The target is glutaredoxin from Betaproteobacteria: MTHGTPTSQAATCPAVLTLYGRAWCHLCDDMRAALEPLLAEFGARVDVIDIDADPALEARYNEAVPVLSCDGVELCRYHFDEVRVRAVLSARNNAPASPALP

The starting binder is a nanobody, numbered sequentially along its chain: QLQLVESGGGLVQAGGSMRLSCAASGSIPNGPIGWHRQAPGKQRELVAAIRGGRIYYDDSVKGRFTISRDNTKNTVYLQMNSLKVEDTAVYYCARANFHRGEFEYWGQGTQVTVSS

A model of the two together, with the target as the first chain:
Amino acid sequence: MTHGTPTSQAATCPAVLTLYGRAWCHLCDDMRAALEPLLAEFGARVDVIDIDADPALEARYNEAVPVLSCDGVELCRYHFDEVRVRAVLSARNNAPASPALP
Amino acid sequence: QLQLVESGGGLVQAGGSMRLSCAASGSIPNGPIGWHRQAPGKQRELVAAIRGGRIYYDDSVKGRFTISRDNTKNTVYLQMNSLKVEDTAVYYCARANFHRGEFEYWGQGTQVTVSS
């Protein structure tokens, strides 16, 4: 049945966020620390990416870190946006599973 | 895989000077490279670190130690002047990792012994 149909209920996957940053970066450390309570509250994970370990990422982000994204969509950068991140995590945890294709 | 190898240690009289080298097997990655030391019976401590133009020194070595980086030689140096007996330790270099602020690629270390 379609997305409004009550009979199709699958377990939601835990959200996986991506945090781009670098060592010795105060803003990067602050964002990681601010994110931790929300990860615990929503049962979500973060993939932490050291941009200095990959020349392509270093070139792309350079001084513009930290960047927090979900599913390739930027949620915030430089400073943690708790309201936006909480909204995204809430929506993902409540979203119906949608992989039921013909 | 990146390898960091320390060298340049040895025996030196108090008040003397010594330069340590941390050589990388390839290009030194961006990210901080730090010199640490561990004296007998003490915990390993960060002494100095460098990333680009940003430099950190522990208070115990400020004005006496100088860290520098030569990318053409893939080497980070620690120039140690006005050495004290308290500087006696095994010195290690390592790269800081963003994940959890840990240091990685620890070498075997180089012994520095300062005699009075």
């Amino acid at each position: 049945m379609t997305h409004g149909t009550p009979t199709s209920q699958a377990a939601t996957c835990p959200a996986v966020l991506t945090l781009y940053g670098r060592a010795w970066c105060h803003l990067c450390d602050d964002m990681r620390a601010a994110l931790e309570p929300l990860l615990a509250e929503f049962g979500a994970r973060v993939d932490v990416i050291d941009i200095d370990a990959d020349p392509a990422l270093e070139a792309r982000y350079n001084e513009a870190v930290p960047v927090l994204s979900c599913d390739g969509v930027e949620l915030c950068r430089y400073h943690f946006d708790e309201v936006r991140v909480r909204a995204v995590l809430s929506a993902r945890n409540n979203a119906p599973a949608s992989p039921a294709l013909p | 895989q990146l390898q960091l190898v320390e060298s340049g240690g040895g025996l030196v009289q108090a008040g003397g000077s010594m330069r340590l080298s941390c050589a990388a097997s390839g290009s030194i990655p961006n990210g901080p490279i730090g010199w640490h030391r561990q004296a007998p019976g003490k915990q390993r401590e960060l002494v100095a670190a460098i990333r680009g133009g940003r430099i950190y020194y522990d208070d115990s070595v400020k004005g006496r130690f100088t860290i520098s980086r030569d990318n053409t030689k893939n080497t980070v140096y620690l120039q140690m002047n006005s050495l004290k007996v308290e500087d006696t330790a095994v010195y290690y270099c390592a790269r800081a990792n963003f994940h959890r602020g840990e240091f990685e690629y620890w070498g075997q270390g180089t012994q520095v012994t300062v005699s009075s």

Every structure here is a computed model, and every outcome is a prediction rather than a measurement.

Q: In trial 1, is mutating the binder with N30D and G31N harmful or helpful?

A: Harmful, by the prediction. In CDR1, Asn30 rests against target Asp52 and Gly31 grazes it, whereas the mutant has no reliable placement. A new negative charge may repel Asp52, or the loop may need glycine's flexibility. The starting design remains the parent sequence, the best so far and the basis for further mutations.

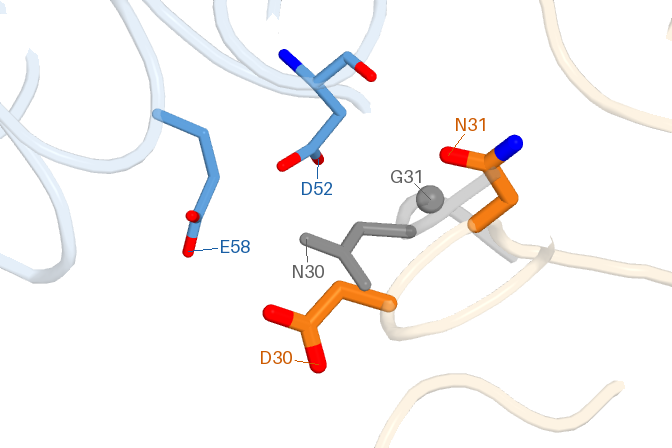
N30D and G31N are overlaid on the parent's pose near target Asp52 and Glu58, with old side chains gray, new ones orange and target residues blue. Each close-up shows one of several predicted models, with close polar atoms joined by dashes; some don't hold up in repeat predictions, and the text doesn't count them.

Q: Would P32A and H99S make the binder better in trial 2?

A: Probably, yes. In CDR3, His99 only brushes target Arg32 and Val48. Ser99 hydrogen-bonds to the backbone of target Val48 and Asp50, and through its own backbone to Arg32, perhaps because a smaller residue lets the loop approach. In CDR1, Ala32 keeps proline's contact with target Trp24 but loses Ala23. Either mutation could supply the gain, and both enter the parent sequence.

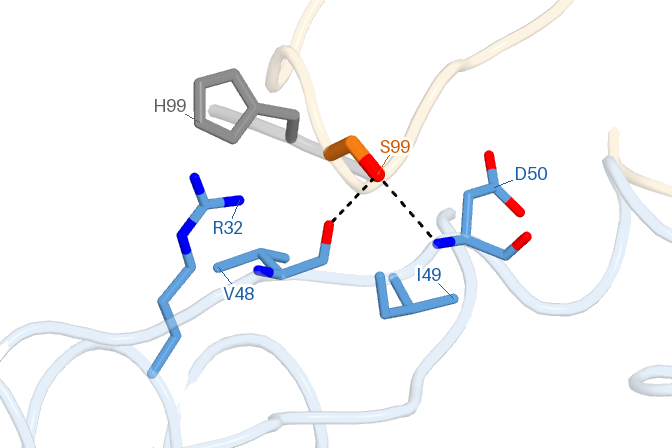
H99S is shown with target Arg32, Val48, Ile49 and Asp50.

Q: After Y56H and F98L in trial 3, does predicted binding go down?

A: Yes, it falls sharply. Tyr56 in CDR2 lies against target Trp24, while Phe98 in CDR3 nestles among target Leu19, Gly21, Arg22, Ala23, Cys28, Val48 and Asp50. With both replaced, no convincing complex forms. Lost packing is plausible, though this trial cannot separate the two sites.

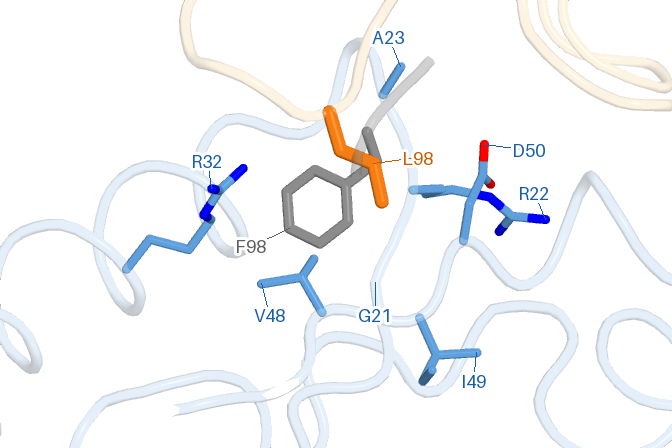
F98L is shown among target residues including Gly21, Ala23, Val48 and Asp50.

Q: Is G101N, in trial 4, harmful or helpful?

A: Helpful, according to the model. This CDR3 position only skims target Arg32, whether glycine or asparagine, so the contacts do not explain the gain. G101N joins the parent sequence.

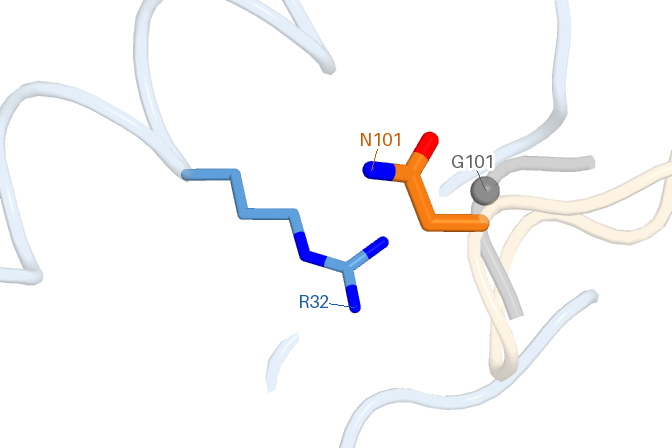
G101N is shown beside target Arg32.

Q: Would F98L alone make the binder better in trial 5?

A: Probably not; it looks far worse. Besides packing widely, binder Phe98 hydrogen-bonds through its backbone to target Arg32 and Asp50. With leucine, the binder cannot be placed with confidence. Leucine is hydrophobic too, so the site seems to need the breadth of a flat ring.

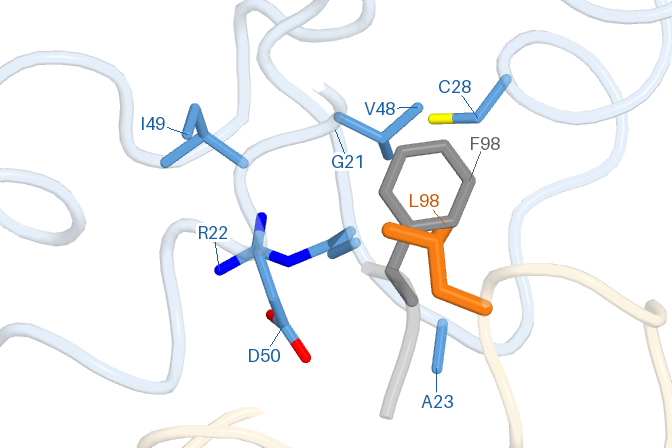
F98L is shown with target residues including Arg22, Cys28, Val48 and Asp50.

Q: After R95L and S99Q in trial 6, does predicted binding drop?

A: Yes, by a lot. Arg95 in CDR3 forms a salt bridge with target Asp50 and a hydrogen bond to the backbone of target Asp52, while binder Ser99 bonds to the strand carrying Asp50. The mutant finds no dependable fit. Leucine removes the charge and glutamine may crowd the strand, so either could be responsible.

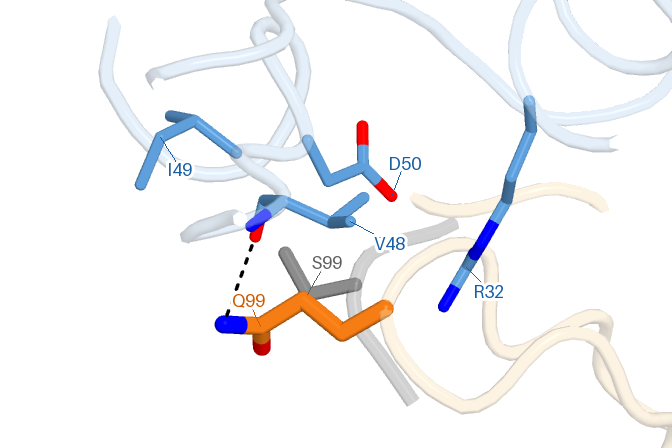
S99Q is shown against target Arg32, Val48, Ile49 and Asp50.

Q: In trial 7, is R95V harmful or helpful?

A: Very harmful, the prediction says. Short, nonpolar valine can reproduce neither arginine's salt bridge to target Asp50 nor its hydrogen bond to Asp52, and the binder's position becomes uncertain. This single mutation suggests that binder Arg95 is an anchor.

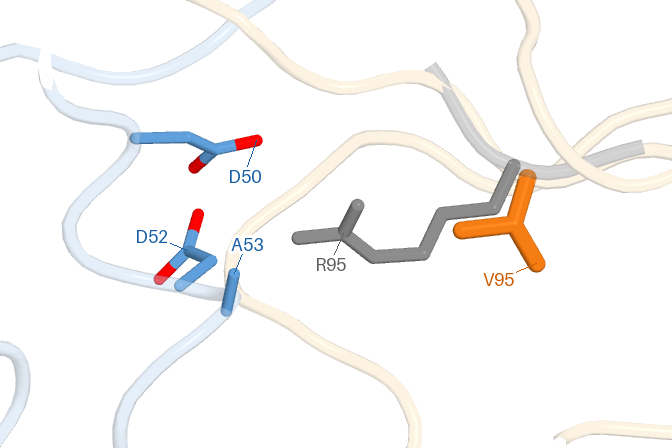
R95V is overlaid on the parent's pose beside target Asp50, Asp52 and Ala53.

Q: Would R95H and N97L make the binder better in trial 8?

A: Probably not; it looks much worse, with no trustworthy complex. Histidine is shorter than arginine and mostly uncharged, making it a poor partner for target Asp50. Binder Asn97 also lightly touches that aspartate, so its replacement may share the blame.

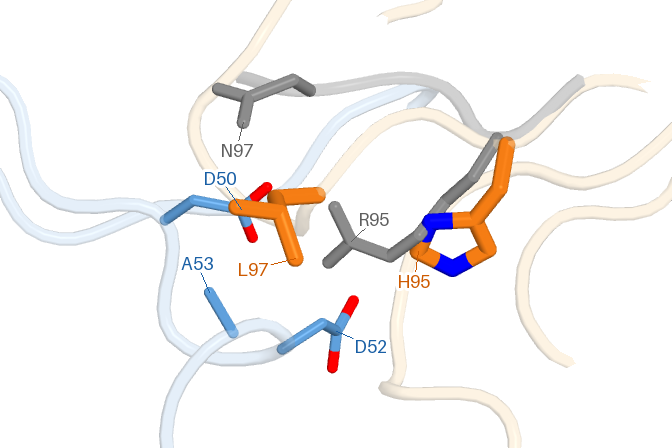
R95H and N97L are laid onto the parent's pose near target Asp50, Asp52 and Ala53.

Q: After N97L alone in trial 9, does predicted binding go down?

A: Yes, steeply. Binder Asn97 makes only glancing contact with target Asp50, which hardly explains why leucine leaves no reliable binding arrangement. Asparagine may help shape CDR3, or a greasy side chain may sit poorly beside the acid.

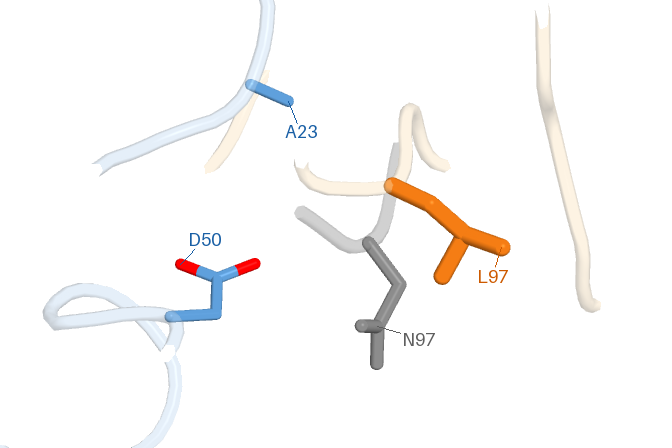
N97L is shown with target Ala23 and Asp50.

Q: In trial 10, is A49V with F98Y harmful or helpful?

A: Helpful, in the model. Binder Tyr98 keeps phenylalanine's backbone hydrogen bonds and its packing, apart from target Leu19, and its hydroxyl adds a bond to the backbone of target Cys28. In CDR2, Val49 meets target Trp24 as alanine does, with more nonpolar surface to offer.

Elsewhere in the binder, framework Leu46 now reaches Trp24, and Arg51 gains hydrogen bonds to the backbone of target Ala23 and Trp24. Both sites may contribute, and both mutations enter the parent sequence.

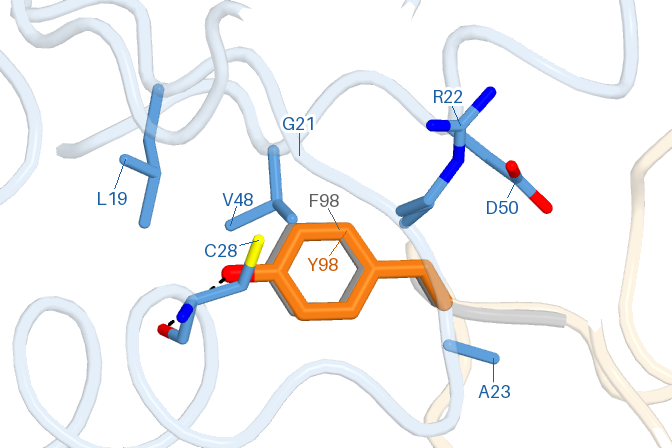
F98Y is shown among target residues including Leu19, Gly21, Cys28 and Val48.

Q: Would A96L and S99T make the binder better in trial 11?

A: Probably not; it looks worse. In CDR3, Leu96 presses on target Ala23 and Trp24, which alanine scarcely reaches. Thr99 keeps serine's hydrogen bonds, adds one to the backbone of target Asp50 and leans on target Val48. However, binder Ala32 and Leu46 lose Trp24, and binder Asn30 loses its contact with target Glu58. The added bulk may gain local contacts by displacing others.

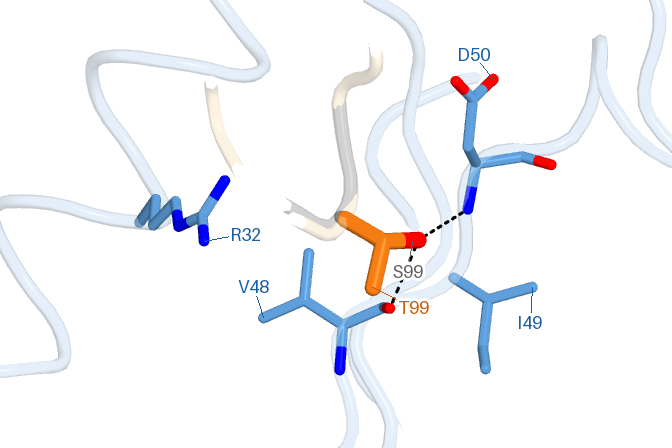
S99T is shown beside target Arg32, Val48, Ile49 and Asp50.

Q: After R51L and Y56K in trial 12, does predicted binding weaken?

A: Yes, it weakens. Both CDR2 positions still touch target Trp24. Leu51 removes a positive charge close to target Arg22, but it gives up packing against that residue and the hydrogen bonds to the backbone of Ala23 and Trp24. Those may outweigh the repulsion, or Lys56 may cover the tryptophan less well than tyrosine.

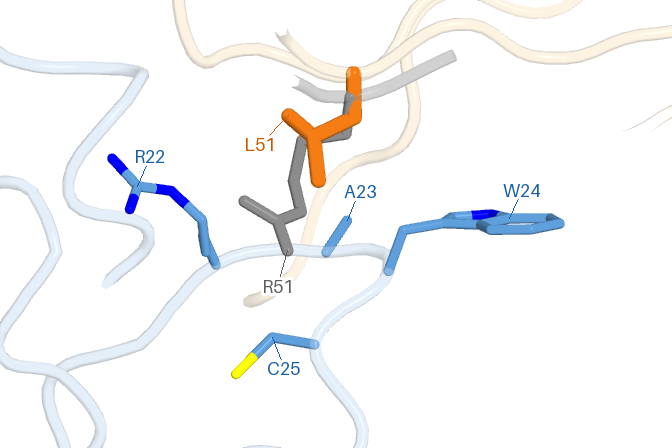
R51L is shown with target Arg22, Ala23, Trp24 and Cys25.

Q: In trial 13, is P29R with Y56H harmful or helpful?

A: Neither, apparently; predicted binding is about level. Pro29 in CDR1 has no steady partner, whereas Arg29 lies against target Glu58 and forms a salt bridge with it. Binder His56 keeps the contact with target Trp24. Meanwhile, binder Arg95 loses its bridge to target Asp50, so gain and loss may cancel. The parent sequence is unchanged.

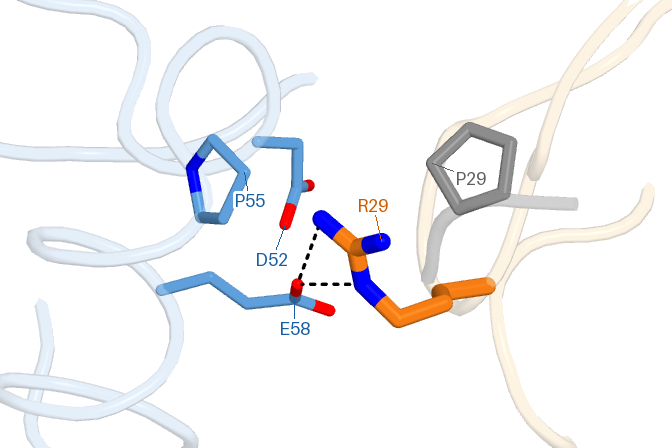
P29R is shown near target Asp52, Pro55 and Glu58.

Q: Would A32Y and R95H make the binder better in trial 14?

A: Probably not; it looks far worse and cannot be placed reliably. Binder Ala32 sits against target Trp24, where tyrosine may not fit. Histidine also removes the arginine that pairs with target Asp50, which could be enough, judging by R95V.

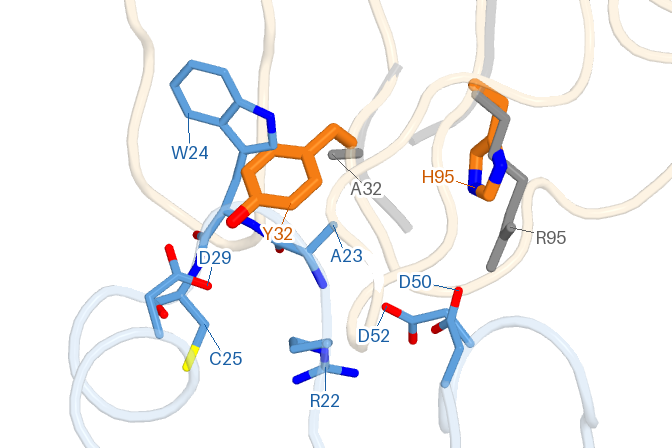
A32Y and R95H are overlaid on the parent's pose, with target residues including Trp24, Asp50 and Asp52.

Q: After N97F and Y98W in trial 15, does predicted binding go down?

A: Yes, a long way. Binder Trp98 adds packing with target Leu19 and Tyr20 and trades the hydrogen bond to target Cys28 for one to Asp29. Binder Phe97 merely grazes target Ala23, Asp50 and Ala53. Nearby, binder Arg95 loses its salt bridge and Ser99 its bond to the backbone of target Val48. The larger rings may push CDR3 out of alignment.

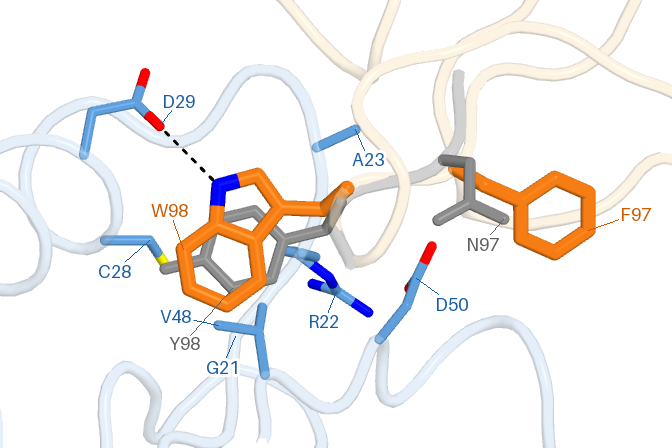
Y98W and N97F are shown with target residues including Ala23, Cys28, Asp29 and Asp50.

Q: In trial 16, is Y98V with F103Y harmful or helpful?

A: Severely harmful, by the prediction, and no credible complex emerges. Valine is probably too short to span target Gly21, Cys28 and Val48 as binder Tyr98 does. Phe103 in CDR3 only brushes target Trp24, making Y98V the likelier cause, though it is not tested alone.

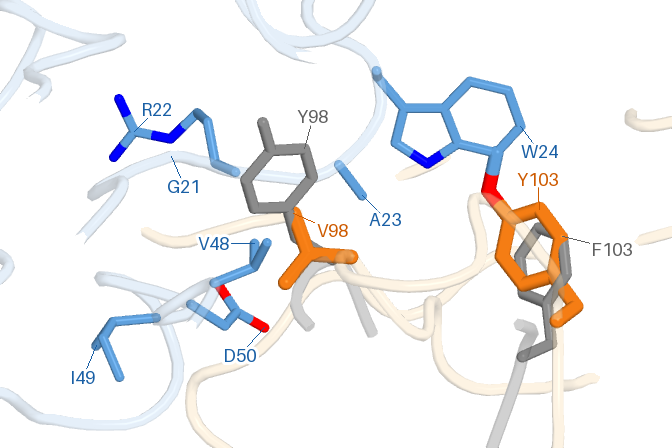
Y98V and F103Y are shown with target residues including Gly21, Trp24 and Val48.

Q: Would Y98H make the binder better in trial 17?

A: Probably not; it looks much worse, with no settled position on the target. Histidine is aromatic, but smaller and more polar than tyrosine. It presumably cannot match tyrosine's packing or reach the backbone of target Cys28, so a ring alone seems insufficient.

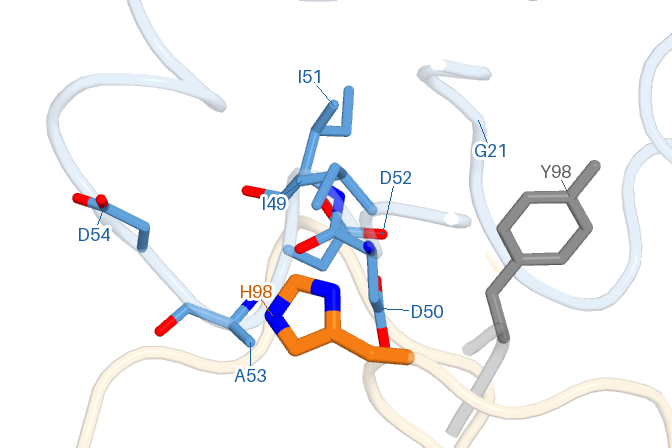
Y98H is laid onto the parent's pose, with target residues including Gly21, Ile49 and Asp50.

Q: After A96K and Y98R in trial 18, does predicted binding drop?

A: Yes, drastically, and the modelled placement becomes unreliable. Arginine puts a flexible, charged chain where the binder's tyrosine ring lies against target Arg22 and Arg32, inviting repulsion. Lysine may also crowd the spot where binder Ala96 skims target Ala23, Trp24 and Asp50.

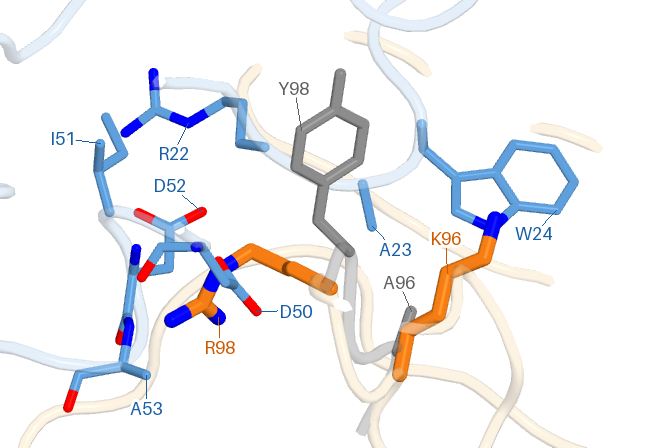
Y98R and A96K are overlaid on the parent's pose, with target residues including Arg22, Trp24 and Asp50.

Q: In trial 19, is R95K with A96K harmful or helpful?

A: Very harmful, the model suggests. Binder Lys95 keeps the positive charge but hardly reaches target Asp50, and the salt bridge is gone. Binder Lys96 rests on target Ala23, without alanine's faint contacts to Trp24 and Asp50. Arginine's longer reach and forked tip may matter, or the neighboring lysine may disturb the loop.

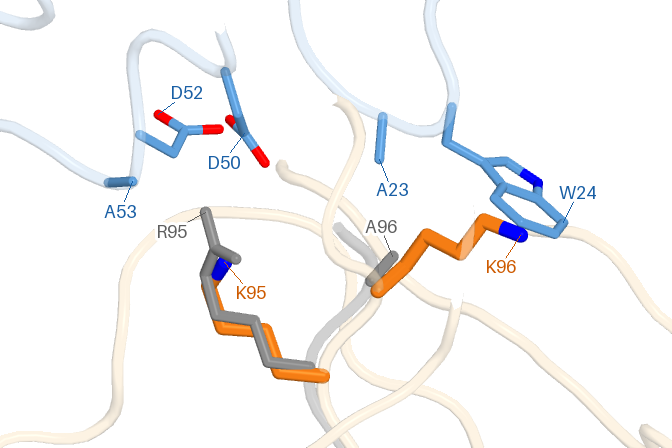
A96K and R95K are shown with target Ala23, Trp24, Asp50, Asp52 and Ala53.

The best design overall comes from trial 10 and carries P32A, A49V, F98Y, H99S and G101N: QLQLVESGGGLVQAGGSMRLSCAASGSIPNGAIGWHRQAPGKQRELVAVIRGGRIYYDDSVKGRFTISRDNTKNTVYLQMNSLKVEDTAVYYCARANYSRNEFEYWGQGTQVTVSS

It is predicted to bind far better than the starting design, with moderate confidence in the modelled interface.

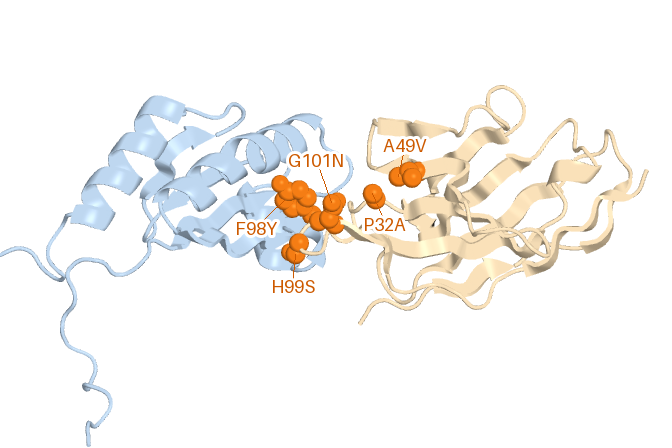
The final complex shows the target in pale blue and the binder in pale orange, with side chains that differ from the start as orange spheres.

Against this target, the predictions favor an interface anchored by CDR3. Binder position 98 wants a phenylalanine or tyrosine ring among target Gly21 to Ala23, Cys28, Arg32, Val48 and Asp50, with tyrosine also bonding to the Cys28 backbone. Beside it, the binder does best with Arg95 facing target Asp50, a small Ser99 bonding to the target's strand, and asparagines at 97 and 101, whose value their contacts do not explain.

The second favored feature is a cradle for target Trp24, made of binder Ala32, Leu46, Val49, Arg51 and Tyr56, with Arg51 also holding the target's backbone. Histidine at binder position 56 appears tolerable, at least alongside P29R.

The predictions argue against replacing binder Arg95, putting large hydrophobic residues at 97, or using smaller or charged residues at 98. Designs with extra bulk at 96, 98 or 99 also fare worse, though these mutations come only in pairs. A new contact is best judged together with whatever it displaces.